# Mutations in a nanobody designed against an IrrE N-terminal-like domain-containing protein

Target, an IrrE N-terminal-like domain-containing protein from Erysipelotrichaceae: MRIPNKVIINAVPYKVNVRCDLRMGPDYASEIFEADQEINIRDYSGKDTMKVSFLHECIHGMLYSLGYVKHDEKMIDGLAHQLYAFIKDNPEIFKGETKK

Starting nanobody (the binder), numbered sequentially like the target: EVQLVESGGGLVEAGGSLRLSCVASGLLDSSSVLAWFRQVPGQEREFVSHIRWGSGSTYYADSVKGRFTISRDNAKNAMYLQMNELKPDDTAVYYCAAGDSYEYGGKLYSGIAFWGQGTQVTVSS

Backbone model:
């Protein structure tokens, strides 16, 4: 799995940036701006950590699209780690699929 | 659900001051964050400042640091932006925004989900 420069969540395109300076400040690992359709991921040494942070924000984006505005951060971070592991362990599910 | 209403915009000469207000209707809690963004027509919204509702911790964009001060009044469910030493480049529609600042595993995450309608600030030269 790689971090794209764009992701589509419930038909809404989000710009995805890997940056050293997040808009909400230096203490943040990642951020999502639902109305601006923007996800920013902190550029630091752990490639796997960055990928999990990306999935973490994608889950927030999915919940926003469903109308949930308060989120359980422990559950979301847990789901992000599990999804990352699931994708890595099951590459054949995601390969070779074409839209008709 | 949180509704946000901005006020305090107007016309001011360069070097002058304005104070913006944002009143939130709805429940804010210790995880809440309120922010100011601004937008010039034809451009993306630009981050200005935020305040974490629980801790009172503040952060400012470099372009406004030292000139703008964000504050809150928990009793009024309100936040404020004191804008000093205003420049023509500060001319924009200013938006109040709200969401949450999440902390887990020693990391901070934010999600901004609510926006006000905006208040116009015009700085004449």

All structures and binding effects described here were predicted by computation, not measured in the laboratory.

## Design 1: Y59F

As a result of Y59F, predicted affinity held at about that of the template (the best design so far, here the starting nanobody). In CDR2, Tyr59 lay against the target loop residues Met24, Gly25 and Pro26, and phenylalanine kept these contacts. The ring therefore seemed sufficient without its hydroxyl. The template was unchanged.

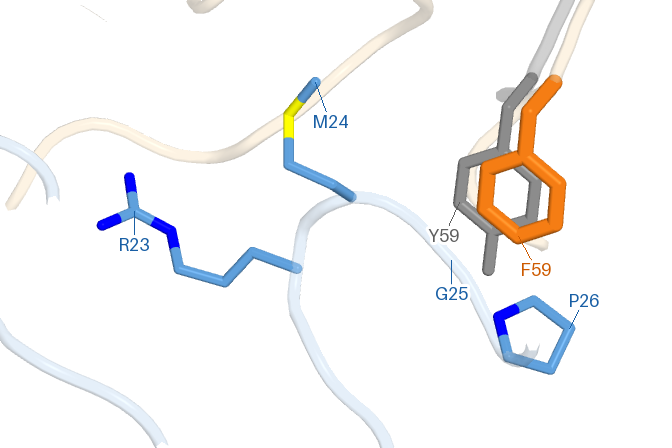
Y59F beside target Met24, Gly25 and Pro26, with the old side chain gray, the new one orange and target residues blue, as in all close-ups. Throughout, dashed lines are the polar contacts of just the one model drawn; some don't hold up in repeat predictions, and the text doesn't count them.

## Design 2: S110V+G111N

With S110V+G111N in CDR3, the binder was predicted to bind better. Val110 kept the serine's backbone hydrogen bonds to target Ser30 and Ile32 and its packing against Met24 and Tyr28, and also reached Glu31. Gly111 had only grazed the target, whereas Asn111 hydrogen-bonded to its Glu34. Elsewhere, binder Phe37 and Ile112 replaced Val33 against target Met24, and binder Ser101 lost contact with Tyr28.

Valine's preference for an extended backbone may have suited this strand pairing, but neither mutation was tested alone. Both entered the template.

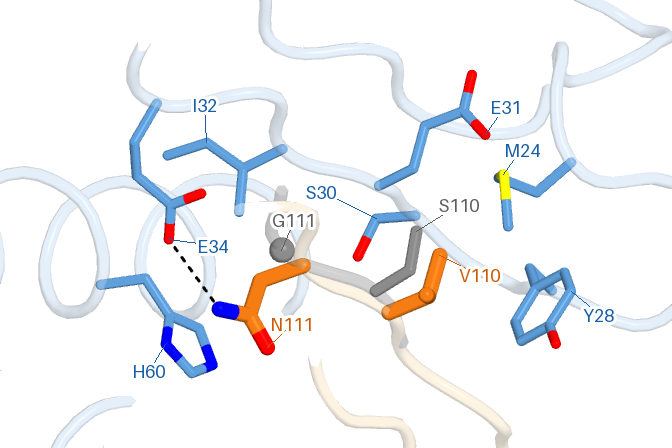
S110V+G111N with target Met24, Tyr28, Ser30, Glu31, Ile32 and Glu34.

## Design 3: L108R+A113P

The L108R+A113P variant's computed affinity rose above the template's. In CDR3, Arg108 kept the leucine's packing on target Tyr28 and backbone hydrogen bond with Ala29, but lost contact with Asp27 and formed no salt bridge. Pro113 rested against target Glu34 and Tyr64, which alanine had only brushed. Binder Arg52 gained a hydrogen bond to Tyr28, and the Ile112 backbone gained one to Glu34.

Proline may have filled space and stiffened the loop, although the credit could not be divided. Both mutations were carried forward.

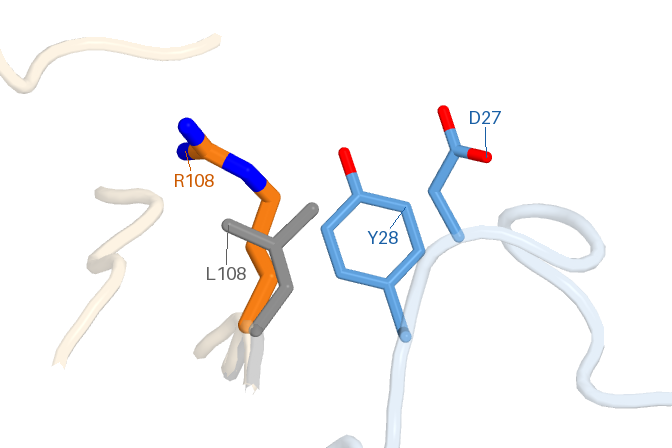
L108R near target Asp27 and Tyr28.

## Design 4: Y59H+I112E

Y59H+I112E caused a large fall in predicted affinity, and no reliable bound structure was obtained. Tyr59 had covered the target's Met24–Pro26 loop. Ile112, in CDR3, had packed against target Met24 and Phe33 while pairing its backbone with Ile32 and Glu34. Placing a carboxylate in that nonpolar site was probably costly, though the more polar histidine may have contributed. Neither mutation was kept.

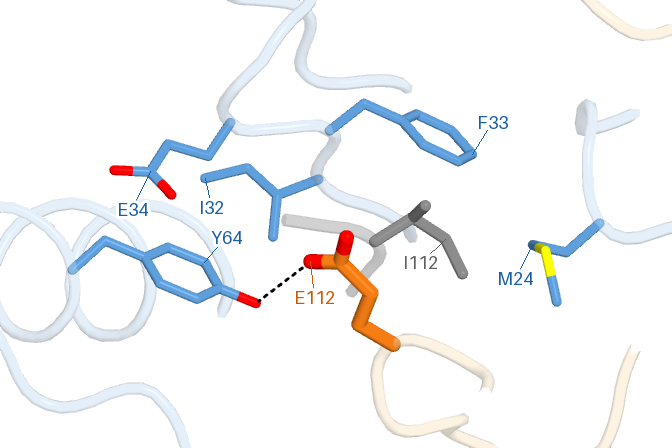
I112E with target Met24, Ile32, Phe33 and Glu34.

## Design 5: P113D

With P113D in place, the binder was expected to bind less well. Aspartate kept the proline's contact with target Tyr64 and added a hydrogen bond to it, but placed a negative charge near Glu34. The bonds from binder Asn111 and Ile112 to Glu34 disappeared, as did the packing of binder Phe114 on target Val69. Charge repulsion plausibly outweighed the new bond, and Pro113 was retained.

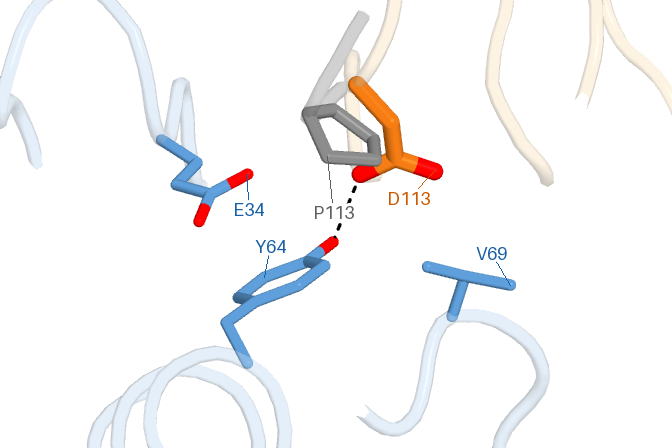
P113D with target Glu34, Tyr64 and Val69.

## Design 6: V33W

The V33W variant's predicted affinity sank far below the template's, and the complex could not be modelled with confidence. In CDR1, Val33 had made only glancing contact with target Met24. Other binder side chains already surrounded that methionine, so there may have been no room for tryptophan. The valine stayed.

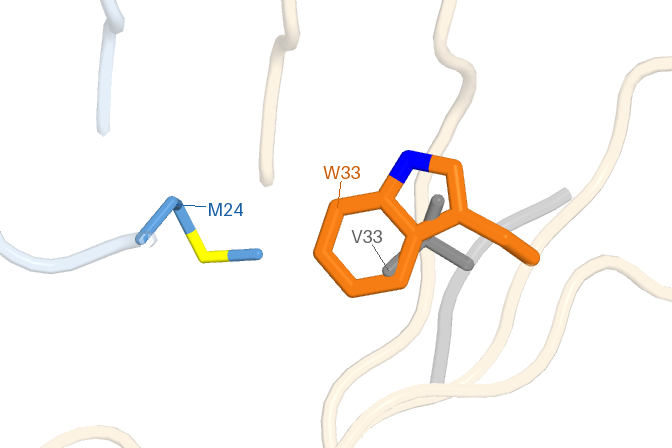
V33W near target Met24.

## Design 7: N111R

As a result of N111R, computed affinity increased. Asparagine had offered a hydrogen bond to target Glu34. Arginine formed a salt bridge with that glutamate, packed against it and against His60 and His71, and hydrogen-bonded to the Val69 backbone. Its length and positive charge apparently suited a site combining an acid, histidine rings and a backbone acceptor. Although binder Asp100 stopped packing on target Lys70, this design became the template.

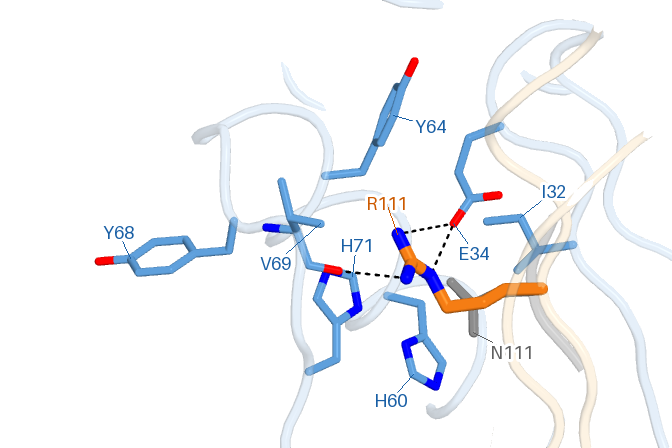
N111R among target Glu34, His60, Val69 and His71.

## Design 8: Y104A+V110Y

Carrying Y104A+V110Y, the binder was predicted to bind far worse. In CDR3, Ala104 kept the tyrosine's contact with target Asp77 but lost Lys74. Tyr110 preserved the valine's contacts and added a hydrogen bond to target Tyr28. In CDR2, however, His50 lost its packing and hydrogen bond with Tyr28, and Arg52 lost a salt bridge to target Asp27.

The larger ring at 110 may have disturbed this network, but an effect of the alanine could not be excluded. Both mutations were discarded.

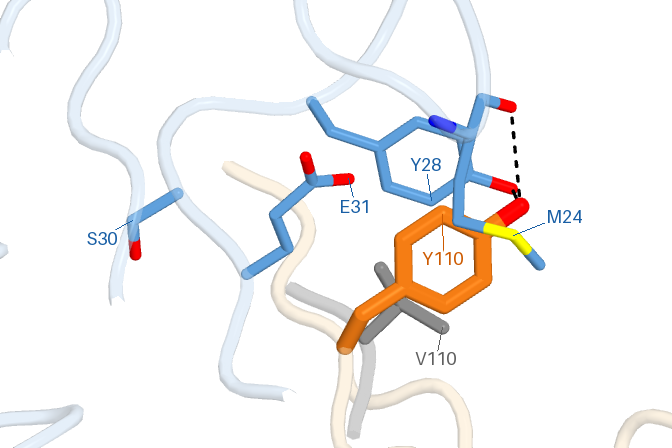
V110Y with target Met24, Tyr28, Ser30 and Glu31.

## Design 9: H50L+I112Y

The modelled affinity of H50L+I112Y dropped far below the template's, and the nanobody sat differently on the target. His50 had contacted target Met24 and Tyr28, whereas Leu50 lay against Pro26. Tyr112 met target Tyr28, giving up the isoleucine's packing on Met24 and Phe33 and its strand pairing. Excess bulk at 112, loss of the histidine, or both could have displaced the binder. The template was retained.

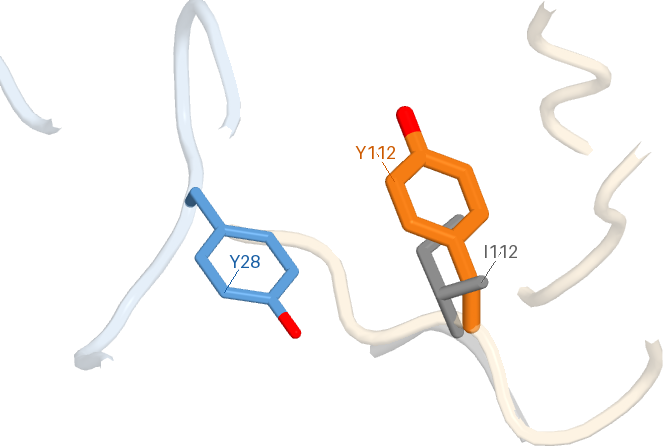
I112Y near target Tyr28, with the old binder superimposed on the new pose.

## Design 10: R52M+Y109A

R52M+Y109A lowered predicted affinity. Methionine could not reproduce the salt bridge from Arg52 to target Asp27 or its hydrogen bond to Tyr28. In CDR3, Tyr109 had packed against target Ala29 and His56, whereas alanine made only faint contacts. New contacts, including a hydrogen bond from binder Ser101 to Tyr28, apparently did not compensate. Either mutation could have been responsible, and neither was kept.

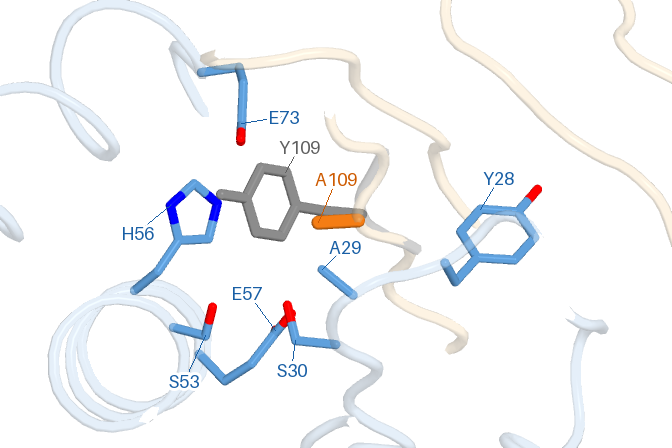
Y109A with target Tyr28, Ala29, Ser30, His56 and Glu57.

## Design 11: H50Y

With H50Y in place, the binder was expected to bind about as well as the template. Tyrosine kept the histidine's packing against target Met24 and Tyr28 but not its hydrogen bond to Tyr28, which gained one from binder Ser101 instead. Either ring therefore seemed acceptable here. His50 remained in the template.

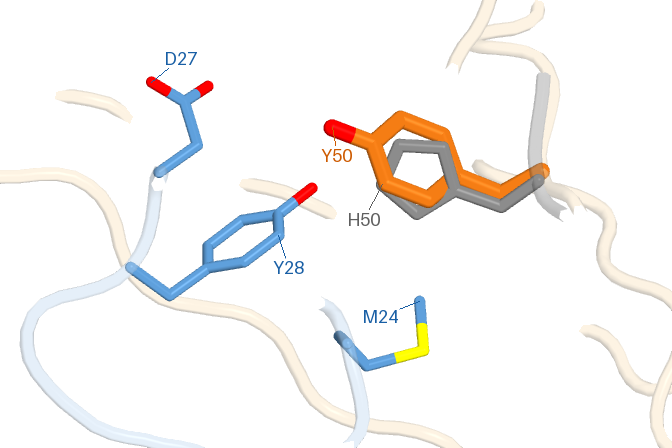
H50Y beside target Met24, Asp27 and Tyr28.

## Design 12: Y104V

The Y104V variant's predicted affinity exceeded the template's. Tyrosine had lain against Lys74 and Asp77 on a target helix, while valine contacted Glu73 and Asp77. A compact branched side chain may have fitted this surface more easily, but the exchange of contacts did not clearly explain the gain. The result also suggested that losing the tyrosine ring was not in itself the problem in design 8. Val104 was carried forward.

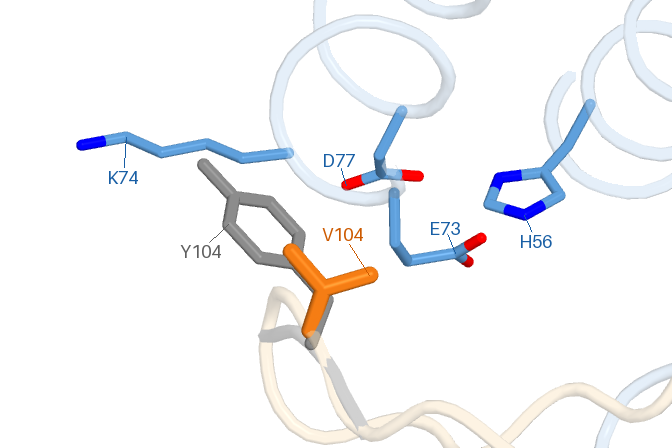
Y104V with target Glu73, Lys74 and Asp77.

## Design 13: R111N+I112L

As a result of R111N+I112L, computed affinity decreased sharply. Asn111 hydrogen-bonded to target Glu34 and touched His60, but lacked the arginine's salt bridge and its hydrogen bonds to Val69 and, in this template, His71. Leu112 still packed on target Met24 and Phe33 but lost the backbone-to-backbone bond with Glu34.

Design 7 suggested that removing the arginine accounted for some of the decline, and leucine's different branching may have added to it. Both mutations were rejected.

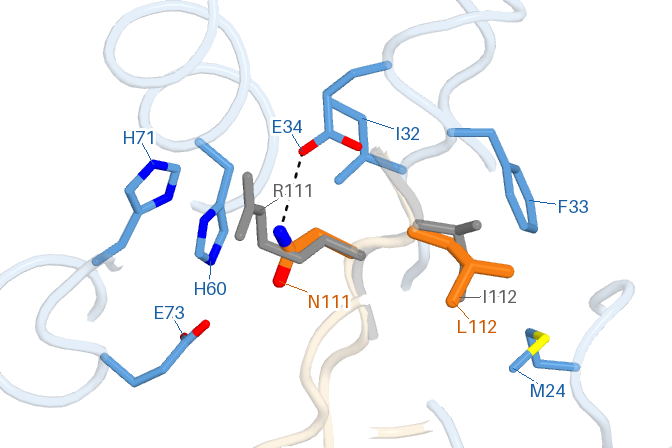
R111N+I112L with target Met24, Phe33, Glu34, His60 and His71.

## Design 14: A35S

With A35S, the binder's predicted grip on the target was essentially unchanged. Alanine and serine at this CDR1 position both made only marginal contact with target Met24, and the added hydroxyl found no partner on the target. Ala35 was retained.

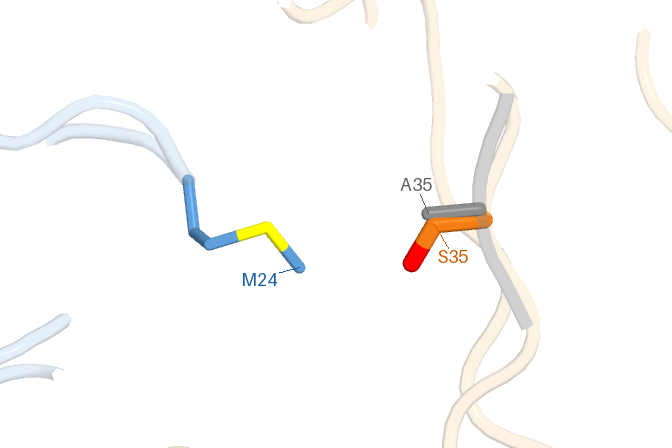
A35S near target Met24.

## Design 15: Y109F

The Y109F variant's modelled affinity stayed level with the template's. Phenylalanine kept the tyrosine's packing against Ser53 and His56 on a target helix and also touched Ala29. As at binder position 59, the hydroxyl appeared dispensable when the ring was preserved. The template kept Tyr109.

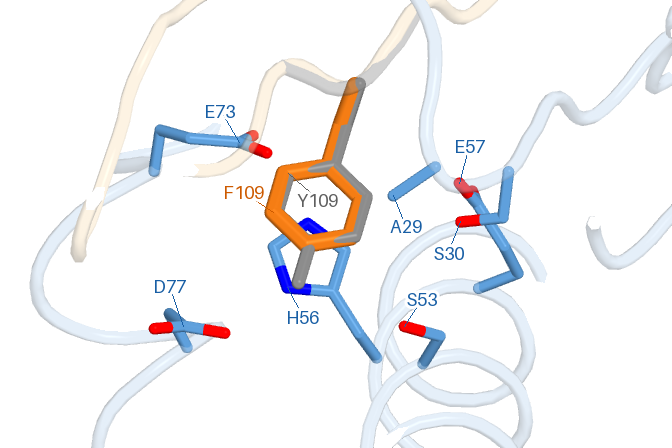
Y109F with target Ala29, Ser53 and His56.

## Design 16: Y102T

Predicted affinity held after Y102T. Threonine, like tyrosine, packed against target Glu73, suggesting that this CDR3 position did not need a ring. Binder Asp100 came close to the like-charged Glu73, and Ile112 lost its backbone pairing with target Glu34, without an evident net cost. The mutation was not adopted.

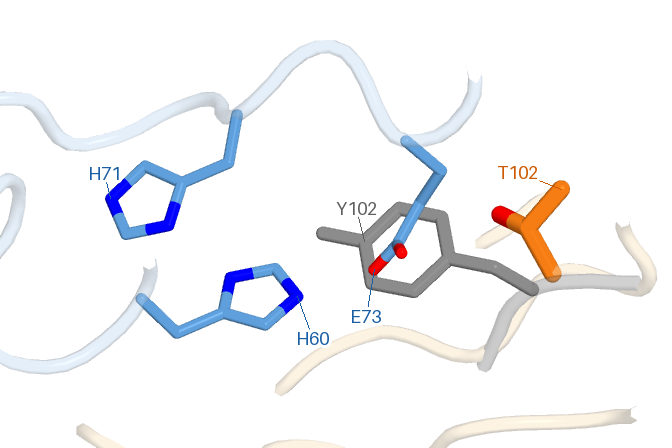
Y102T with target His60, His71 and Glu73.

## Design 17: R111Y+F114Q

With R111Y+F114Q in CDR3, the binder was predicted to bind worse. Tyr111 kept the hydrogen bonds to target Val69 and His71 and packed more widely than arginine, but could not form the salt bridge with Glu34. Gln114 still touched Val69, as phenylalanine had. Binder Ile112 lost contact with Met24, and both it and Pro113 lost interactions with Glu34.

Losing the charge at 111 was a plausible cause, although the more polar glutamine may have shared the blame. Neither mutation was kept.

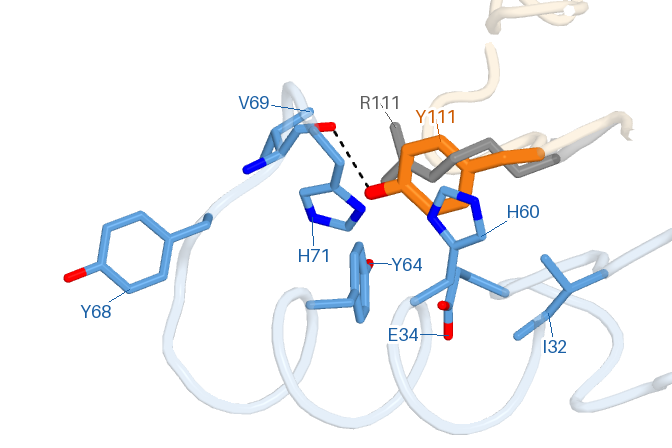
R111Y among target Ile32, Glu34, His60, Val69 and His71.

## The final design

Design 12 was the best overall. It carried Y104V+L108R+S110V+G111R+A113P, all in CDR3, and was predicted to bind far better than the starting nanobody, through a confidently modelled interface.

Final sequence: EVQLVESGGGLVEAGGSLRLSCVASGLLDSSSVLAWFRQVPGQEREFVSHIRWGSGSTYYADSVKGRFTISRDNAKNAMYLQMNELKPDDTAVYYCAAGDSYEVGGKRYVRIPFWGQGTQVTVSS

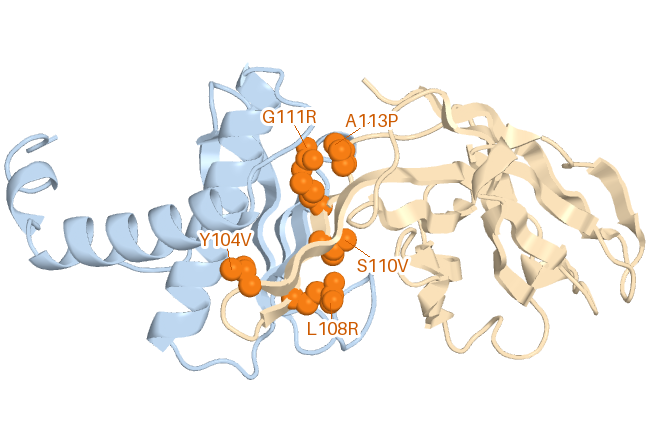
The final complex, with the target pale blue, the binder pale orange and side chains that differ from the start shown as orange spheres.

## What the predictions favored

The modelled interface centered on binder residues 108–113, whose backbone paired with target Ala29, Ser30, Ile32 and Glu34. The clearest side-chain preference was for arginine at 111, long enough to reach target His60, Val69 and His71 and charged to complement Glu34. Beside it, the best design had valine at 110 and isoleucine at 112, branched nonpolar residues against target Met24, and proline at 113 against Tyr64. Arg108 was also present, but its own contribution was never isolated.

Around the target's Arg23–Tyr28 loop, the predictions were consistent with rings at binder positions 50 (histidine or tyrosine) and 59 (tyrosine or phenylalanine), and with Arg52 opposite Asp27. Framework Phe37 and Phe47 also packed on Met24, while binder Asp29 and Asp100 paired with target Lys70, though none of these four was varied. Against the target helices, valine was favored over tyrosine at 104, tyrosine or phenylalanine served at 109, and 102 tolerated threonine.

The predictions argued against an acid at 113, next to target Glu34, and against tryptophan at 33. Paired mutations also cautioned, less conclusively, against tyrosine at 110, against stripping the charge from 52 or the ring from 109, and against replacing Ile112 with glutamate, tyrosine or even leucine.